Substitutions in a minibinder against a DUF4304 protein

The target was a DUF4304 domain-containing protein from Exiguobacterium.

Target sequence: MGIVPVGNRKMMTQAIKKIIVPELRKQGFKGSYPHFRRKQDTHQELLMFYITKYSENFYIETGVIPLTGYLNSEGDLIPPNKVTVFSLKGNERFIVGSDVVANHDGMYFVMKGLSSEEKHEQLAEEAFTYLKTSEPDWIARCSEWYKKLYESFDEEDA

Starting binder: VVEEAEQAIREAGRTAPTLPDALAVVKEAMKRVNDAYRAMGDDSISDEDYLRLVRAFYRLLRRFQ

Folding the sequences together gives this model.
Amino acid sequence: MGIVPVGNRKMMTQAIKKIIVPELRKQGFKGSYPHFRRKQDTHQELLMFYITKYSENFYIETGVIPLTGYLNSEGDLIPPNKVTVFSLKGNERFIVGSDVVANHDGMYFVMKGLSSEEKHEQLAEEAFTYLKTSEPDWIARCSEWYKKLYESFDEEDA
Amino acid sequence: VVEEAEQAIREAGRTAPTLPDALAVVKEAMKRVNDAYRAMGDDSISDEDYLRLVRAFYRLLRRFQ
């Protein structure tokens, strides 16, 4: 079971683009697959679709940055329109459904064994339903993490 | 070395004439910290030290907004 057929990864990508991406744009997300950004009043929310190495499943990962951009650990200020979930340190990103940051306990959508466009579209519909119904939870986690990283320090040095 | 980097970032926030000049100082300061971590056998800066430098950086940004 080493190599997943090229069609499986392509079919899942096409299904996500057809079923989920238009709905994300209606919700205010901008960007192009697999990376999306939604601007809020004080921060920007990041969202990424990730198909695992052997195309056995995919998951959705999120994070948050300041509106001014993201200073990475190498000292580069990444503009807000170029930051992706991959830009963030591991402790600043989490899988949708996880109760802890950088945990693999989040929701994985199983694509292994799917063989048709219709089955991939059904999975994409299930994934979007989960993303939509879990939104209060992952929005709350984004807000919590933003406060911990960017709003908890004093304006003056203590 | 982290204290020195933090101080360099704060100084750039007070004295740099432009944001690009300040960012160059921030980049060099963080490079020094990353070099020190690498010298100790670590591949990346700790979360605590990173947060310390990020806080100084965001204070710096307020001067240029």

All structures and binding outcomes below are computer predictions, not measurements.

The first variant was K27→A + Y50→R + R59→A. In the starting binder, which served as the template, K27 made a salt bridge to target D76, Y50 lay against target L71, N72, S73 and K89, and R59 touched target D157. The combination was predicted to bind much worse. It could not be placed reliably on the target, so no single substitution could be blamed.

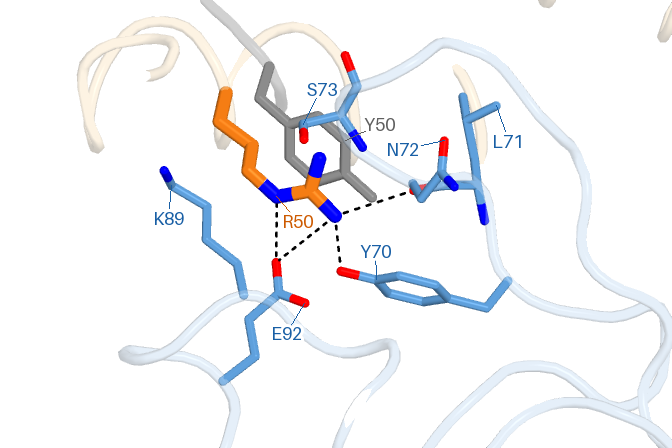
Y50→R near target Y70, L71, S73 and K89, with the old side chain gray, the new one orange and target residues blue. The close-ups each come from a single predicted structure, whose polar contacts are dashed; the text counts only contacts that most of the models share.

R62→M replaced an arginine in the binder's third helix that had no consistent target contact. This was expected to reduce affinity. Methionine packed against target F153, while binder Y58 lost its hydrogen bond to the backbone of target G69. With target D154 through D157 all acidic, the positive charge may have helped even without a fixed partner.

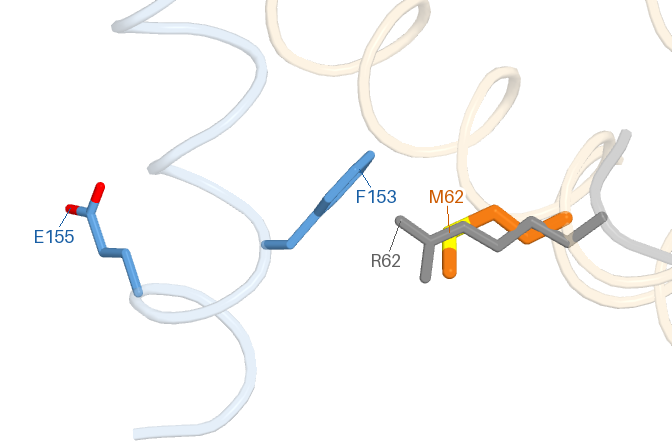
R62→M beside target F153 and E155.

V54→A shortened a third-helix side chain that rested on target Y150. The variant was predicted to bind better and became the template. Alanine only grazed target L71, but binder R38 gained a salt bridge to target E74 and binder R59 reached target F153, although binder D47 and Y58 each lost a hydrogen bond. The smaller residue may have let the helix settle more comfortably.

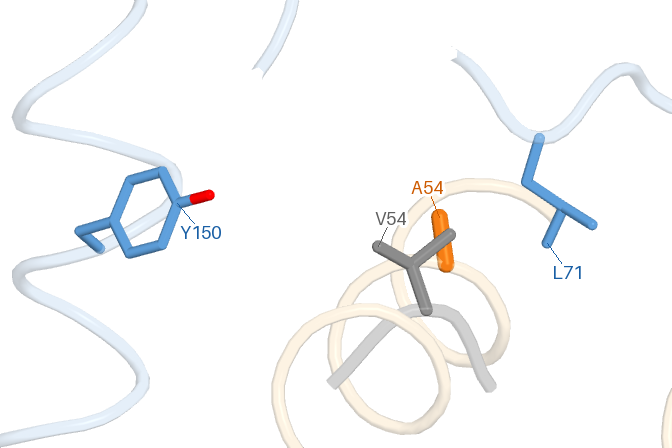
V54→A with target L71 and Y150.

Next came Y50→H, also in the third helix. The tyrosine hydrogen-bonded to target Y70 and the L71 backbone, and packed against L71, S73 and K89. The prediction was for much worse binding. Histidine kept the backbone bond and touched target N72, S73 and K89, but lost the Y70 bond and the packing on L71. The smaller, more polar ring probably filled the site less well in this template.

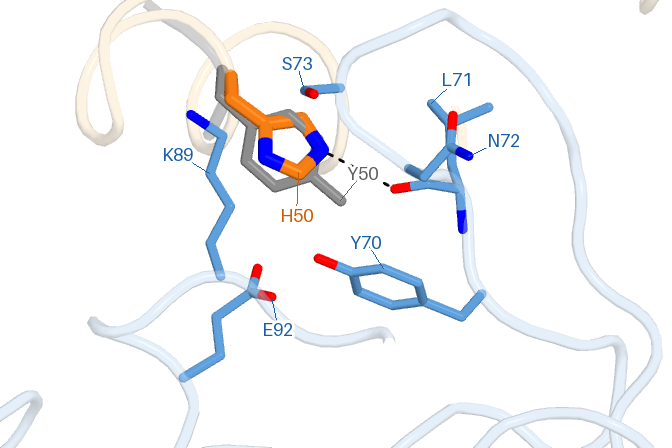
Y50→H among target Y70, L71, N72, S73 and K89.

R62→E reversed the charge at a binder position still without a steady partner. It was predicted to be damaging. Glutamate found no partner either, and small gains elsewhere, such as binder L51 on target W145, did not compensate. As with methionine, losing a positive charge near an acidic stretch of the target was a plausible cause.

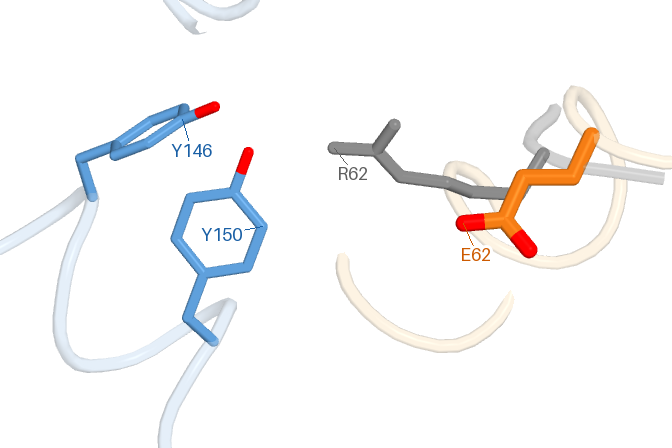
R62→E with target Y146 and Y150.

R10→M + I45→A + L61→Y altered a first-helix arginine paired with target E156, a loop residue whose backbone bonded to target K89, and a leucine that brushed target T68. Together they were expected to reduce affinity sharply. Y61 packed against T68, but M10 had no lasting contact and A45 hardly reached K89. The lost polar interactions may have outweighed the added packing, though the substitutions were not tested separately.

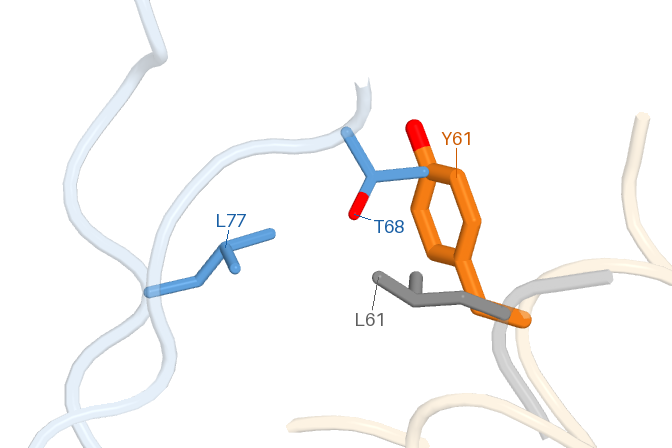
L61→Y near target T68 and L77.

K27→R kept the charge on the binder's second helix, where lysine bonded to the backbone of target E74, lay against G75 and paired with D76. Predicted binding was worse. Arginine retained only the D76 salt bridge. Its broad, flat tip apparently fitted this turn of the target less well than lysine's compact amine.

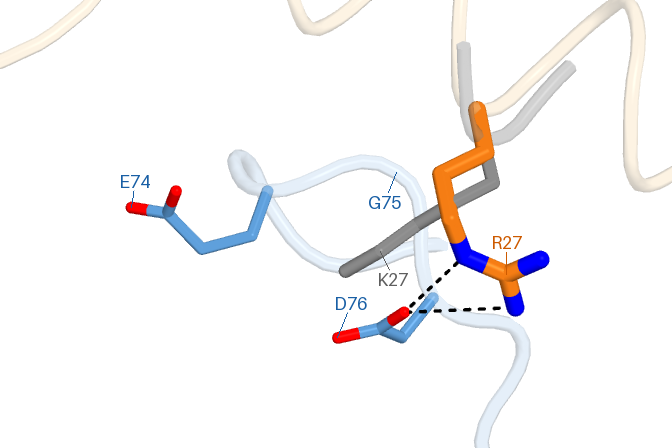
K27→R at target E74, G75 and D76.

K27→F + R38→Q + Y50→F removed the binder's salt bridges to target D76 and E74, along with the hydroxyl of the tyrosine that bonded to target Y70. This was predicted to be severely damaging. No dependable binding arrangement emerged. Withdrawing positive charge from an acidic patch was a likely contributor, but the effect of phenylalanine at position 50 remained unknown.

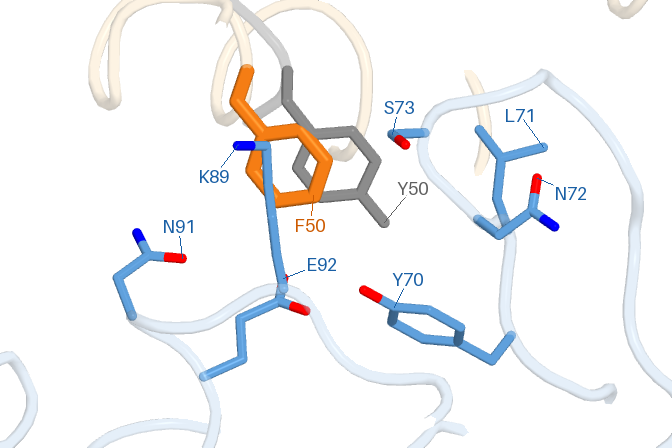
Y50→F, overlaid on the template's pose, with target Y70, L71, S73 and K89.

In L23→F + K27→M + Y58→F, the original leucine touched target L77 and the lysine engaged target E74 through D76. The tyrosine packed against target P66, L149 and F153 and bonded to the L71 backbone. The variant was predicted to bind far worse. Its position on the target was again uncertain, as with the earlier combinations that neutralized K27. The added bulk at 23 or the missing hydroxyl at 58 could also have mattered.

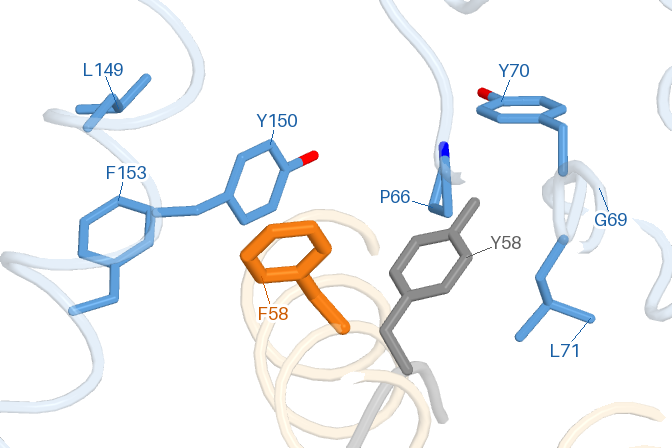
Y58→F among target P66, G69, L71, L149 and F153.

D47→Y replaced an aspartate near the start of the third helix that formed a salt bridge with target K89 and touched N91. It was expected to enhance affinity, and was carried forward with A54. Tyrosine packed against target K89, N91 and E92 and hydrogen-bonded to E92. Binder Y58 regained its bond to target G69, while binder I45 and Y50 lost theirs to K89 and Y70. A broad ring with a hydrogen-bond donor seemed to be worth more here than the exposed charge pair.

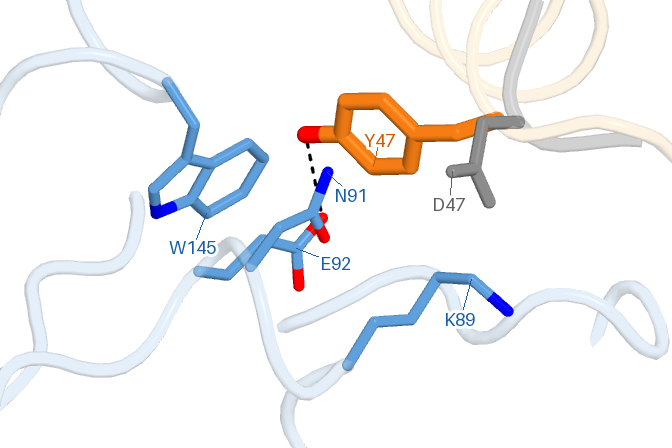
D47→Y with target K89, N91, E92 and W145.

Y50→H was then repeated on the new template, where Y50 bonded to the backbone of target L71 and packed against L71, S73 and K89. This time it was predicted to be tolerated, with about the same binding, and the template kept tyrosine. Histidine held the backbone bond, touched target Y70, N72, S73 and K89, and took over the E92 hydrogen bond from binder Y47. That new bond, with no Y70 bond left to lose, may explain why the same substitution fared differently beside a different neighbor.

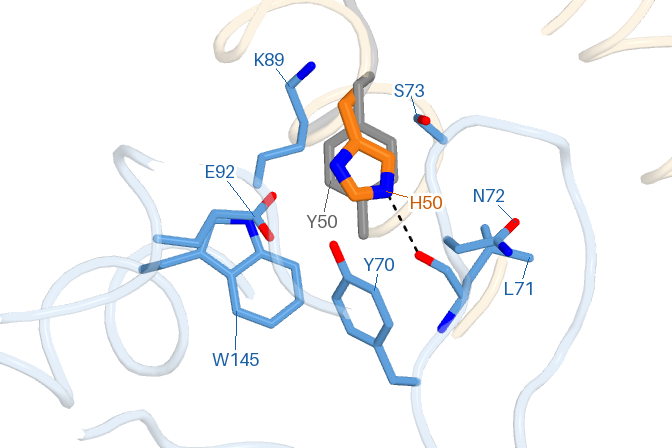
Y50→H with target Y70, L71, K89 and E92.

M30→F + Y47→D + Y50→H changed a second-helix methionine lying on target L71, S73 and G75, plus the tyrosines flanking target K89. The set was expected to reduce affinity. F30 added contact with target E74, D47 restored the K89 salt bridge, and H50 bonded to K89 and the target's L71 and N72 backbone. Neither D47 nor H50 engaged target E92, so giving up the ring at 47 was a reasonable, though unisolated, explanation.

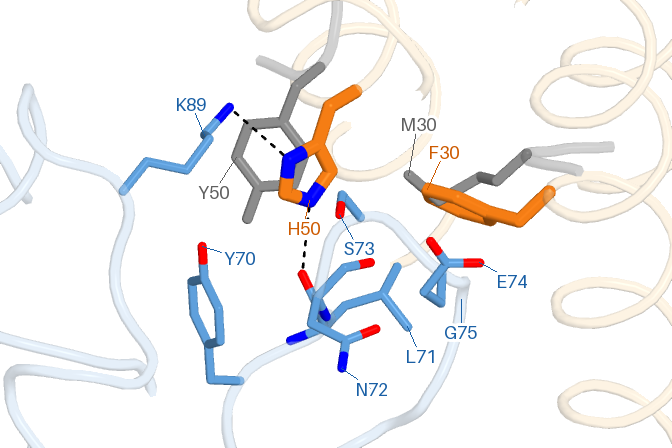
Y50→H and M30→F along target Y70 through G75 and K89.

K27→R + M30→I + Y47→S altered the binder residues facing target E74 through D76, the L71, S73 and G75 surface, and the K89, N91 and E92 patch, respectively. Much worse binding was predicted. R27 again kept only its salt bridge, I30 traded target S73 for E74, and S47 merely hydrogen-bonded to target N91. K27→R had already been unfavorable alone, and serine's small surface probably added to the cost.

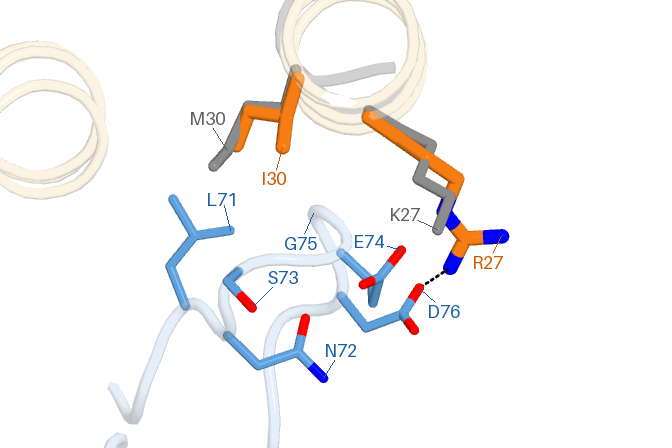
M30→I and K27→R against target L71 through D76.

Y58→T replaced a third-helix ring that packed against target P66, L71, L149 and Y150 and bonded to the backbone of G69 and L71. The substitution was predicted to be highly damaging. Threonine touched only target Y150, and binder M30 also lost contact with L71. The short side chain evidently could neither fill this hydrophobic site nor reach the backbone groups.

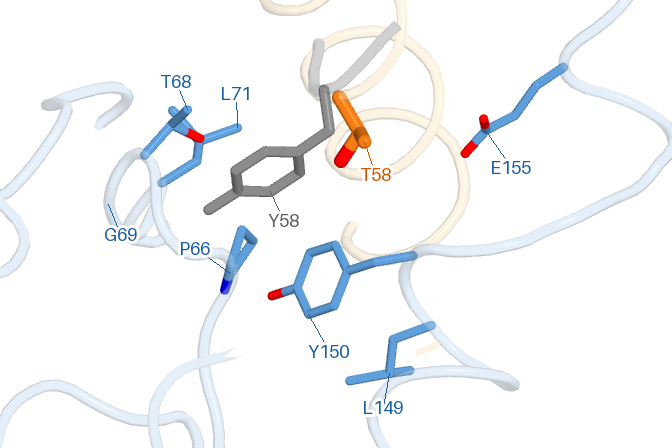
Y58→T with target P66, G69, L71, L149 and Y150.

M30→F + A56→V + F57→V involved the methionine on target L71, S73 and G75, an alanine with no regular target contact, and a phenylalanine on target L71 and L77. This combination was predicted to be advantageous, and all three substitutions entered the template. F30 extended its coverage to target E74, V56 remained off the interface, and V57 kept only L71. Binder A54 also came against target F153. More bulk at 30 and less at 57 may have improved the fit around L71, but no single substitution could be credited.

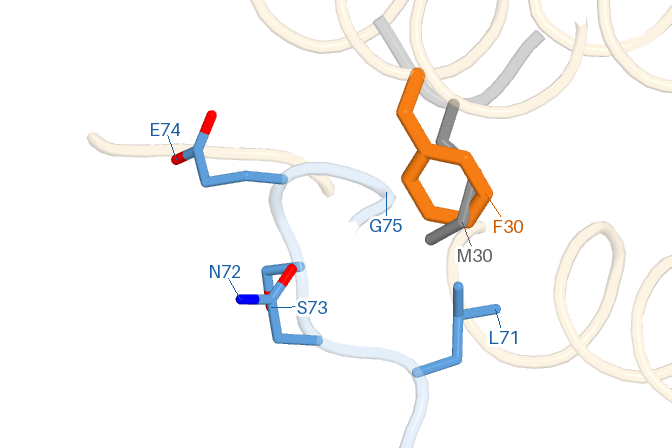
M30→F over target L71, S73, E74 and G75.

Y47→D put aspartate back in place of the tyrosine that covered target K89, N91 and E92. This was expected to reduce affinity greatly. Aspartate paired with K89 and hydrogen-bonded to N91, but binder Y50 lost its packing on K89, A54 left target F153, and R59 lost a salt bridge to target D157. The ring at 47 therefore seemed to help seat the whole third helix.

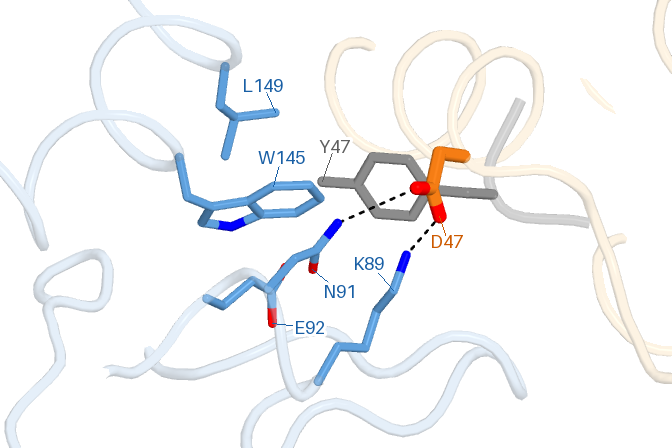
Y47→D with target K89, N91, E92, W145 and L149.

The best design carried M30→F + D47→Y + V54→A + A56→V + F57→V. It was predicted to bind far better than the starting binder, with a confidently modelled interface.

Final binder: VVEEAEQAIREAGRTAPTLPDALAVVKEAFKRVNDAYRAMGDDSISYEDYLRLARVVYRLLRRFQ

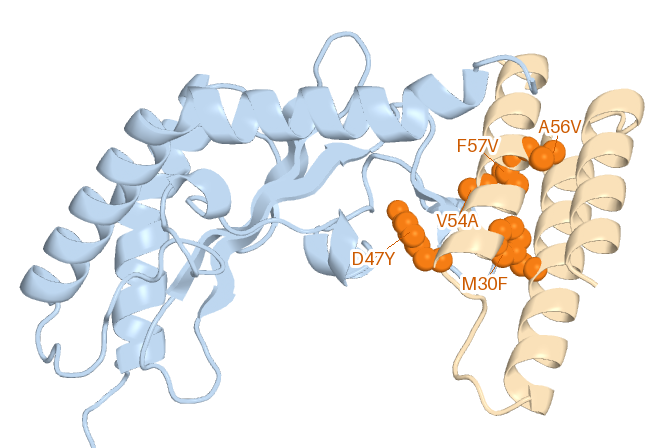
The final complex, with the target pale blue, the binder pale orange and side chains that differ from the start as orange spheres.

For this target, the predictions favor aromatic side chains that both pack and hydrogen-bond. Binder Y58 filled the site formed by target P66, L71, Y150 and F153 while bonding to the backbone, and Y47 covered target K89, N91 and E92. Tyrosine at binder position 50 was the safer choice against target L71 through S73, since histidine was tolerated only alongside Y47. Position 54 favored small alanine over valine. Binder F30 and V57 provided hydrophobic contact with target L71, but were supported only as a set with V56.

Around this core, the predictions favor positive charge facing the target's acidic residues. Binder K27 paired with target D76, R38 with E74, R62 with D154, and R10, R55 and R59 with D157, though only 27 and 62 were varied alone. The changes they argue against are shrinking Y58, returning 47 to aspartate, replacing K27 even with arginine, and neutralizing or reversing the charge at 62.